# Exploring a nanobody against 2-phospho-L-lactate guanylyltransferase

The target is 2-phospho-L-lactate guanylyltransferase from Nitrososphaerota. Its site is a largely nonpolar strand flanked by helices and loops.

Target sequence: MRTAAIIPVKSFERAKTRLGIGGRRRSELCRLMLAEVLGAAAGSSHIDEVVVVTRDPEAARMGRGAGATVLDDPEEAGVNEAIAIADRHVAGSGLDASIVLPQDIPFMTSDEIAFLMGHAAPPSFVIVVPSRRFDGTNALVRMPGGIMRTHYDEDSYRIHLAEAGKVTPNAALLFSAGMMADIDTMEDITQMPEAGRKPDVARRIREIAGA

Starting nanobody: QVQLQESGGGLVQAGGSLRLSCAASERTLSTYAMGWFRQGPGKEREFAAAINWDGDVTYYADSVKGRFTISRDNDKNTVYLQMNSLKPDDTAVYYCAALRDGRVIWYLSDSPYDYWGQGTQVTVSS

Predicted complex (target, then binder):
Amino acid sequence: MRTAAIIPVKSFERAKTRLGIGGRRRSELCRLMLAEVLGAAAGSSHIDEVVVVTRDPEAARMGRGAGATVLDDPEEAGVNEAIAIADRHVAGSGLDASIVLPQDIPFMTSDEIAFLMGHAAPPSFVIVVPSRRFDGTNALVRMPGGIMRTHYDEDSYRIHLAEAGKVTPNAALLFSAGMMADIDTMEDITQMPEAGRKPDVARRIREIAGA
Amino acid sequence: QVQLQESGGGLVQAGGSLRLSCAASERTLSTYAMGWFRQGPGKEREFAAAINWDGDVTYYADSVKGRFTISRDNDKNTVYLQMNSLKPDDTAVYYCAALRDGRVIWYLSDSPYDYWGQGTQVTVSS
């Protein structure tokens, strides 16, 4: 089973405005987090291609430096549209499955990707990893890679589970602590779930954000 | 390797309540996800409820949400299904099932579950 990791990346200057920190600090935080997500994906023996979708030139350079395929997202119309760009690429590439990995889950590890992919149920399945607050989706595995459209930016894990049930009998909700620990608000940084996984990364996040 | 035994089924009037239990022998359930499935007369077996290994997360079929509550007591090696506001359509054989990796909840399909009990009959009269 050949798998693409799809990493949609919003322009760093436009990302994480809910943190209430200056644009320079937000960009630095986004770089740190993307580096961790790219490193985990590129280091996984379960990922055959990393696909970064972005209009941000620094995210593009980081992706290429990690060996990723970089696809342009000129409109930056939203995460679902970025994933659709990657889905077209994946369909043309002969890959079997895809995993969407958000840019803001810095404590995710390659071991968690292996755990998730160990639950694959070919020839068709969907696995949803929710956000830790259960108000969104963090990781999303699909086989075939574009078996359903994505519905990020809503109360999306329930929507993804419902849509999965329309296209496959093999739908799961999976709990992986590093994948569930997105960093979006100052409260996330103050609590910083899973900081112990990468204590140097956690320290740097606090320094950048002034927490 | 895991032997599951359901109990608590029986006959109840519509609007009534039952509590099902699923006890394991030979092996602790503390690392397992647990599910309840049911099979009504002439129907295929369907998902009812699931709970992850430590009980923090539960999920329910739409047909039972708000009426059924899954819970677990890992010290007693037992999983429960509290069924309230029962309807005649809830009449079924109820099965508990165990999934070796408690960090995953499969639903819609019963094929990923590793171990199954023998089932307990619940009959809801009008």

Numbering is sequential along each chain. The nanobody's CDR3 loop starts out alongside the strand, with R103, I105 and Y107 forming backbone hydrogen bonds to target F175, L173 and A171, respectively. Its CDR2 loop covers target F134, L161 and F175.

All structures and binding changes here are computed, not measured. Each design makes one or more swaps in the reference, the best design so far.

## R103G

Problem: Would R103G be preferred over the reference?

Solution: No, the reference is predicted to bind better. Arginine rests against target F115, while the glycine design cannot be placed reliably. Removing the side chain may both sacrifice that contact and loosen the backbone paired with target F175.

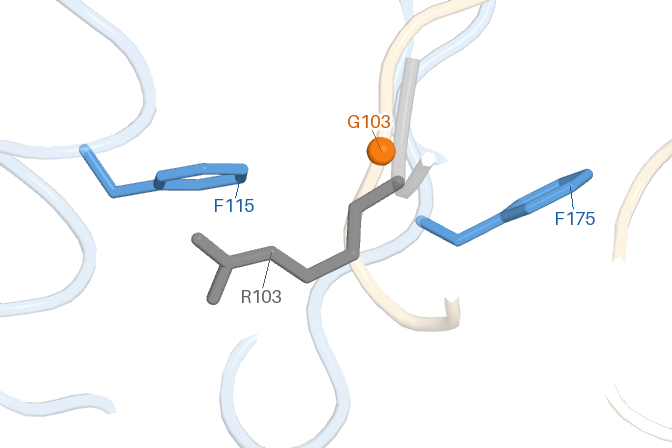
R103G near target F115 and F175, with the old side chain gray, the new residue orange and the target blue. Here and below, any dashes link polar atoms that lie close in one sampled model; the text counts only contacts that most of the models share.

## V57Y, Y107W and S109L

Problem: What is the expected effect of these swaps?

Solution: They are expected to diminish binding. In the reference, V57 touches target F134 and F175, Y107 touches target L161 and A172, and S109 grazes target P169 and N170. The larger replacements may crowd the interface, but no dependable pose emerges to show this.

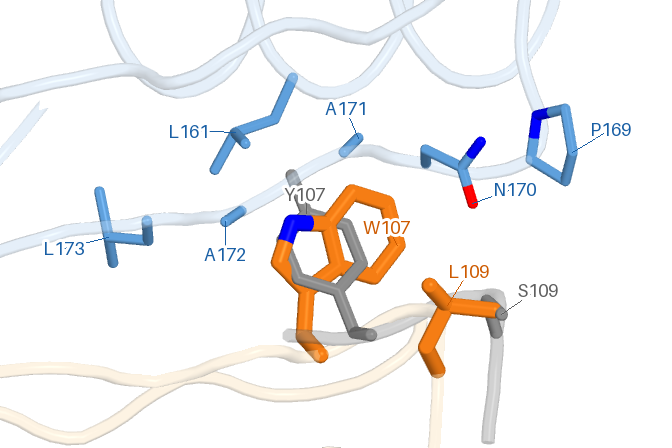
Y107W and S109L near target L161 and P169 through L173.

## D101N

Problem: Should D101N be considered a downgrade?

Solution: Yes, a predicted downgrade. Aspartate touches and hydrogen-bonds to target H119, whereas the asparagine design's placement is uncertain. The side chains are similar in size, so charge or hydrogen bonding may matter.

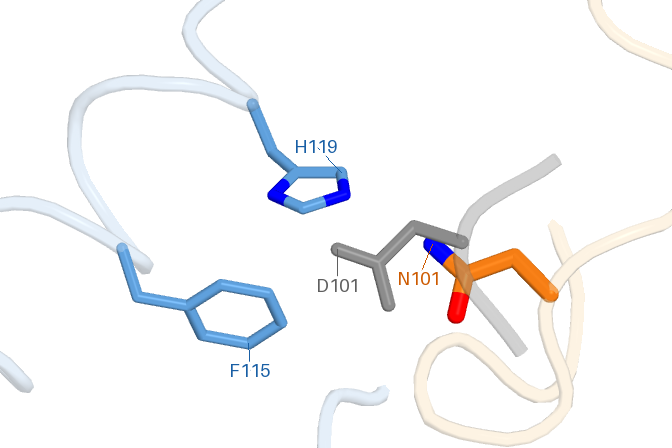
D101N beside target F115 and H119.

## Y107V

Problem: Is binding stronger or weaker with Y107V?

Solution: Stronger, by prediction, and this becomes the reference. Valine trades tyrosine's contacts with target L161 and A172 for packing against A171, keeping the backbone bond there. Binder W106 now reaches target A121, while binder L108 touches target P169 and binder S109 bonds to its backbone. A compact, strand-favoring side chain may let the loop settle closer.

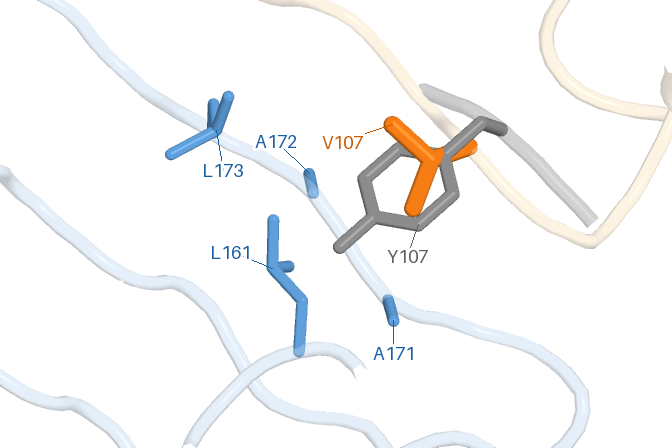
Y107V with target L161 and A171 through L173.

## D54S, R103D and V107Q

Problem: Would these swaps leave binding unaffected?

Solution: No, predicted binding drops sharply, and the pose is unresolved. Binder D54 has no lasting contact to lose, but R103 and V107 lie against target F115 and A171. Aspartate and glutamine may suit those nonpolar partners poorly, though their effects cannot be separated.

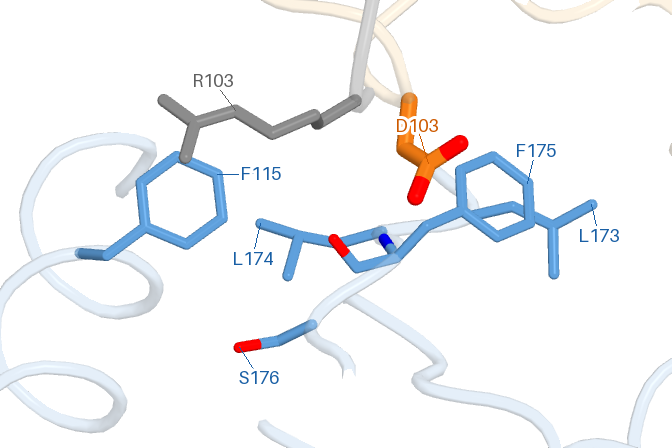
R103D laid onto the reference pose, near target F115 and L173 through S176.

## R103Y, V104R and L108M

Problem: How does binding shift, if at all, with these swaps?

Solution: It is predicted to shift far downward. The original residues meet target F115, H119, P169 and A171, and their replacements find no convincing arrangement. Altering both ends of the paired segment may upset its fit.

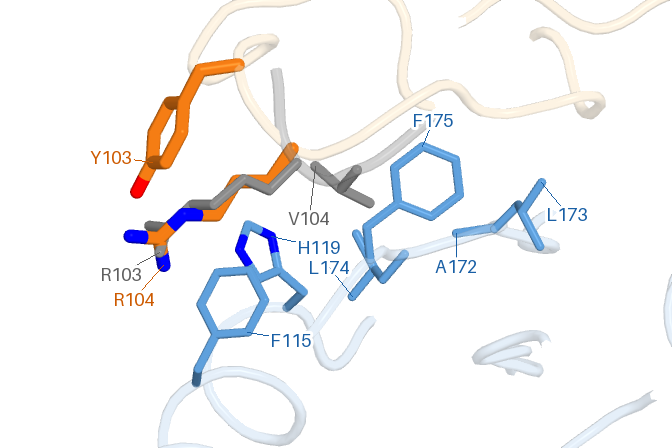
V104R and R103Y near target F115, H119 and A172 through F175.

## L108N

Problem: Would L108N be preferred for engaging the target?

Solution: No, neither design is predicted to bind better, so the reference stays. Asparagine keeps leucine's contact with target P169 but loses A171, while binder W53 picks up target F175. This position appears to tolerate a polar residue.

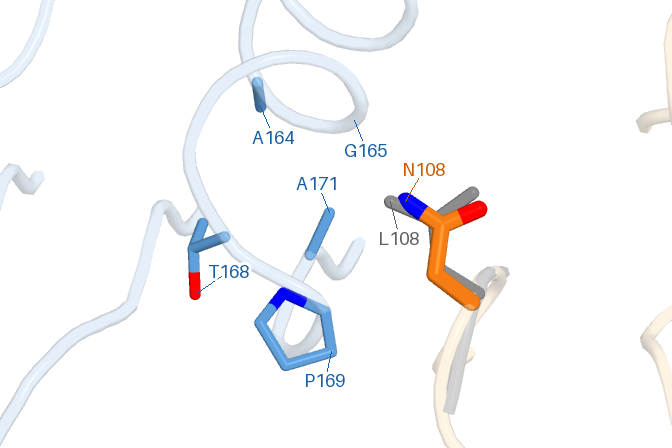
L108N beside target G165, P169 and A171.

## P112F

Problem: What effect should we expect from P112F?

Solution: It is expected to enhance binding greatly and is carried forward. Proline makes no consistent contact, whereas phenylalanine lies against target A121 and N170. Binder L108 also gains target G165. The aromatic ring probably extends the interface over surface that proline cannot reach.

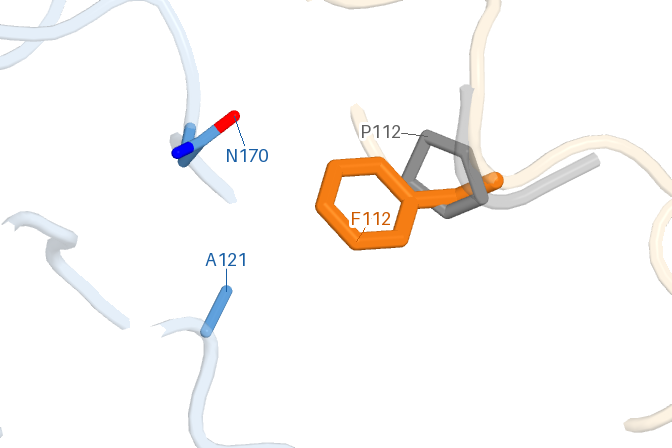
P112F with target A121 and N170.

## W106L

Problem: Does W106L count as a downgrade?

Solution: Yes, a large one in the prediction. Tryptophan spans target A121, N170, A171 and A172, while the leucine design has no trustworthy pose. Leucine is probably too small to replace that broad ring system.

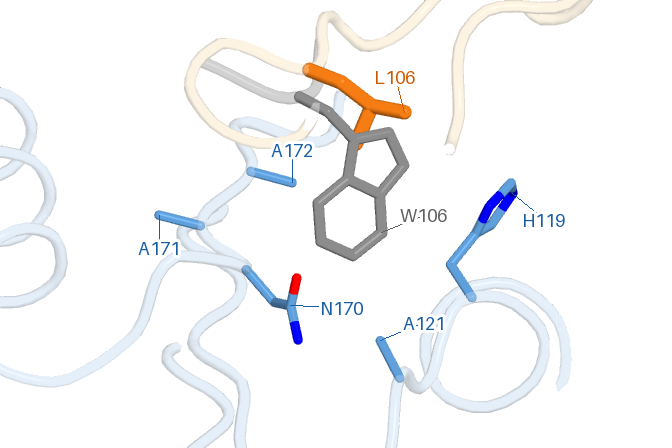
W106L laid onto the reference pose, near target H119, A121 and N170 through A172.

## G55F, R100P and W106L

Problem: Do these swaps make binding stronger or weaker?

Solution: Weaker, as modelled. The nanobody shifts, and L106 meets target L173 instead of tryptophan's patch. Binder F55 gains target F134 and F175, while position 100 still lacks a steady partner. Binder N52 and V57 lose target F175, and binder V104 loses target H119. The new contacts apparently fail to repay these losses.

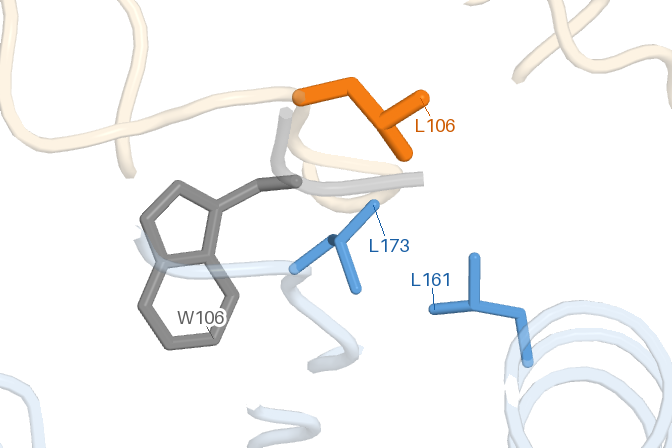
W106L near target L161 and L173, with the old binder laid onto the new pose.

## Y59G

Problem: Is it true that Y59G leaves binding unaffected?

Solution: No, computed binding falls steeply. Tyrosine in CDR2 leans on L161 in a target helix, and glycine offers no replacement contact. Covering that nonpolar side chain seems important.

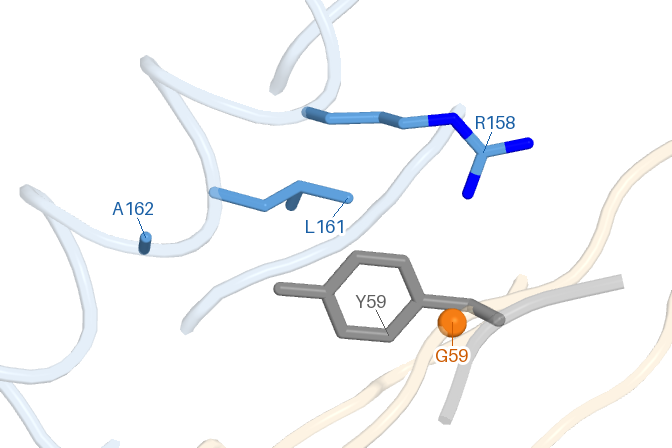
Y59G beside target R158, L161 and A162.

## V57M, V104Y and F112V

Problem: Which way, if either, do these swaps move binding?

Solution: Far downward, by prediction. In a shifted pose, binder residue 57 trades target F134 for M180, and residue 104 leaves target H119 and L174 for F115 and S176. Binder V112 only brushes target H119, losing phenylalanine's contacts. Binder Y59 and R103 also lose target L161 and F115. A new salt bridge from binder D62 to target R158 evidently does not compensate.

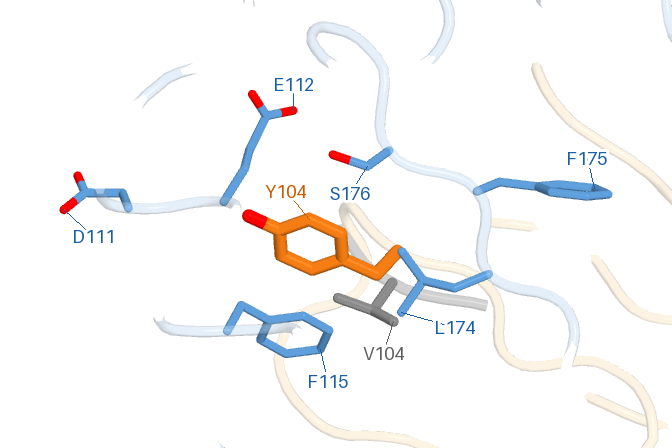
V104Y near target F115, L174 and S176, with the old binder laid onto the new pose.

## D54K, R100P and L108N

Problem: Would this design be preferred over the reference?

Solution: Yes, it is predicted to bind better, and all three swaps are kept. Positions 54 and 100 have no stable target contact before or after. Binder N108 keeps target P169 but loses G165, while binder W106 and S109 gain packing against target H119 and P169, respectively. Proline might stiffen CDR3, but the contacts do not reveal which swap helps.

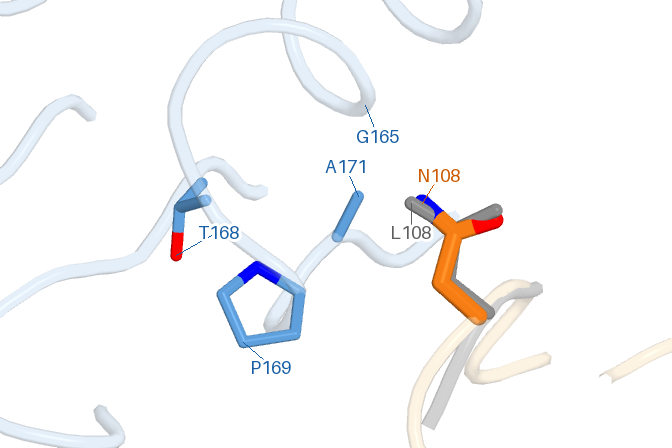
L108N with target G165, T168, P169 and A171.

## W106L in the updated reference

Problem: What is W106L expected to do here?

Solution: It is expected to diminish binding greatly. Tryptophan now touches target H119 and I127 as well as its earlier partners, and leucine again leaves the placement uncertain. The need for a large side chain seems to persist.

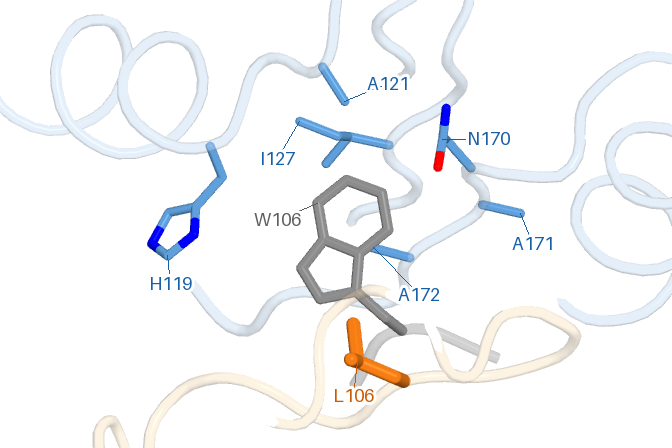
W106L among target H119, A121, I127 and N170 through A172.

## V57M, W106F and N108S

Problem: Should this combination be considered a downgrade?

Solution: Yes, a large predicted downgrade. Binder residue 57 leaves target F134 and F175 for Y157 and L173. Binder F106 meets target L161, A172 and L173, abandoning most of tryptophan's patch. Binder S108 hydrogen-bonds to the target backbone at P169 and A171, but neighboring binder S109 loses its packing. Displaced packing may outweigh the added bonds, though no single swap can be blamed.

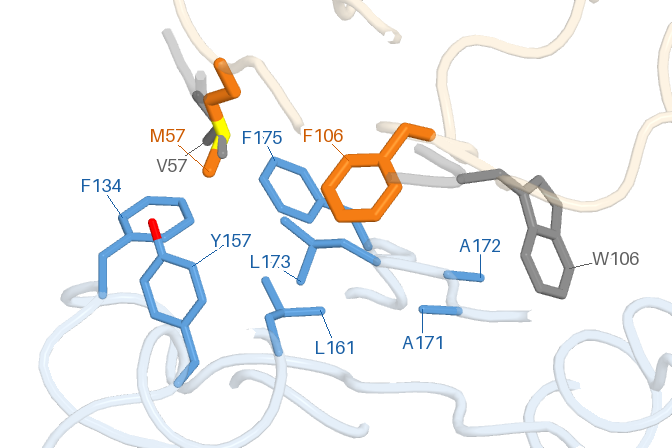
W106F and V57M near target F134, Y157, L161, L173 and F175.

## D101R

Problem: Which word fits binding with D101R, stronger or weaker?

Solution: Much weaker, by prediction, with no settled pose. Aspartate only skims target F115 and H119 in this reference, so lost contacts explain little. Arginine's bulk or the missing negative charge may be responsible, and the latter would also fit D101N.

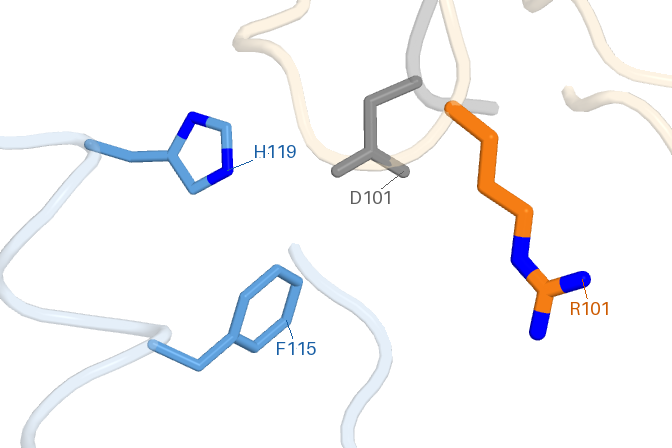
D101R laid onto the reference pose, beside target F115 and H119.

## D101M, R103W and F112R

Problem: Would binding be unchanged by these swaps?

Solution: No, it is predicted to drop heavily, and the new contacts cannot be assigned. The design removes the charge at 101, the arginine against target F115 and the ring against target A121 and N170. Any of these could contribute.

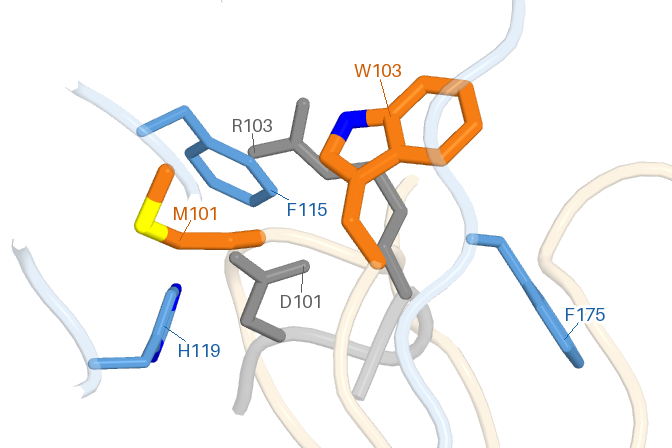
R103W and D101M near target F115, H119 and F175.

## What this target wants

The best design carries D54K, R100P, Y107V, L108N and P112F. It is predicted to bind far better than the start, with a confidently modelled interface.

Final sequence: QVQLQESGGGLVQAGGSLRLSCAASERTLSTYAMGWFRQGPGKEREFAAAINWKGDVTYYADSVKGRFTISRDNDKNTVYLQMNSLKPDDTAVYYCAALPDGRVIWVNSDSFYDYWGQGTQVTVSS

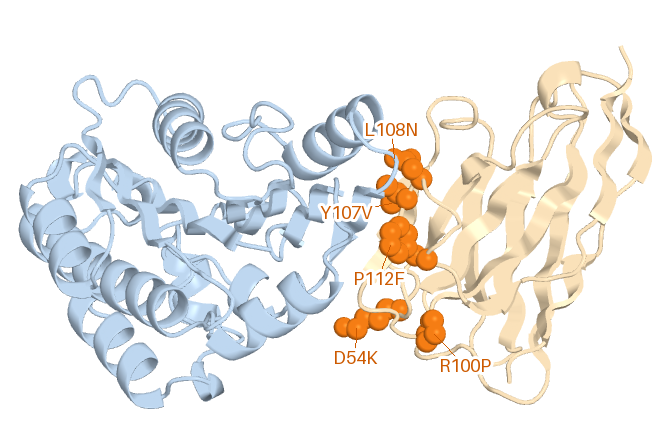
The final complex, with the target pale blue, the binder pale orange and the changed side chains as orange spheres.

The predictions favor a CDR3 whose backbone at 103, 105, 107 and 109 pairs with target F175, L173, A171 and P169. Around that pairing, they favor tryptophan at 106, compact valine at 107 and phenylalanine at 112 reaching target A121 and N170. Binder R103 against target F115 and aspartate at 101 are worth keeping, while 108 accepts leucine or asparagine.

In CDR2, they favor Y59 covering target L161. Valine at 57 meets target F134 and F175, and CDR3's valine at 104 meets target H119 and L174, although both are varied only in combinations.

The predictions argue against glycine at 59 or 103, shrinking 106, removing the negative charge at 101, and gaining new contacts at the cost of this central packing.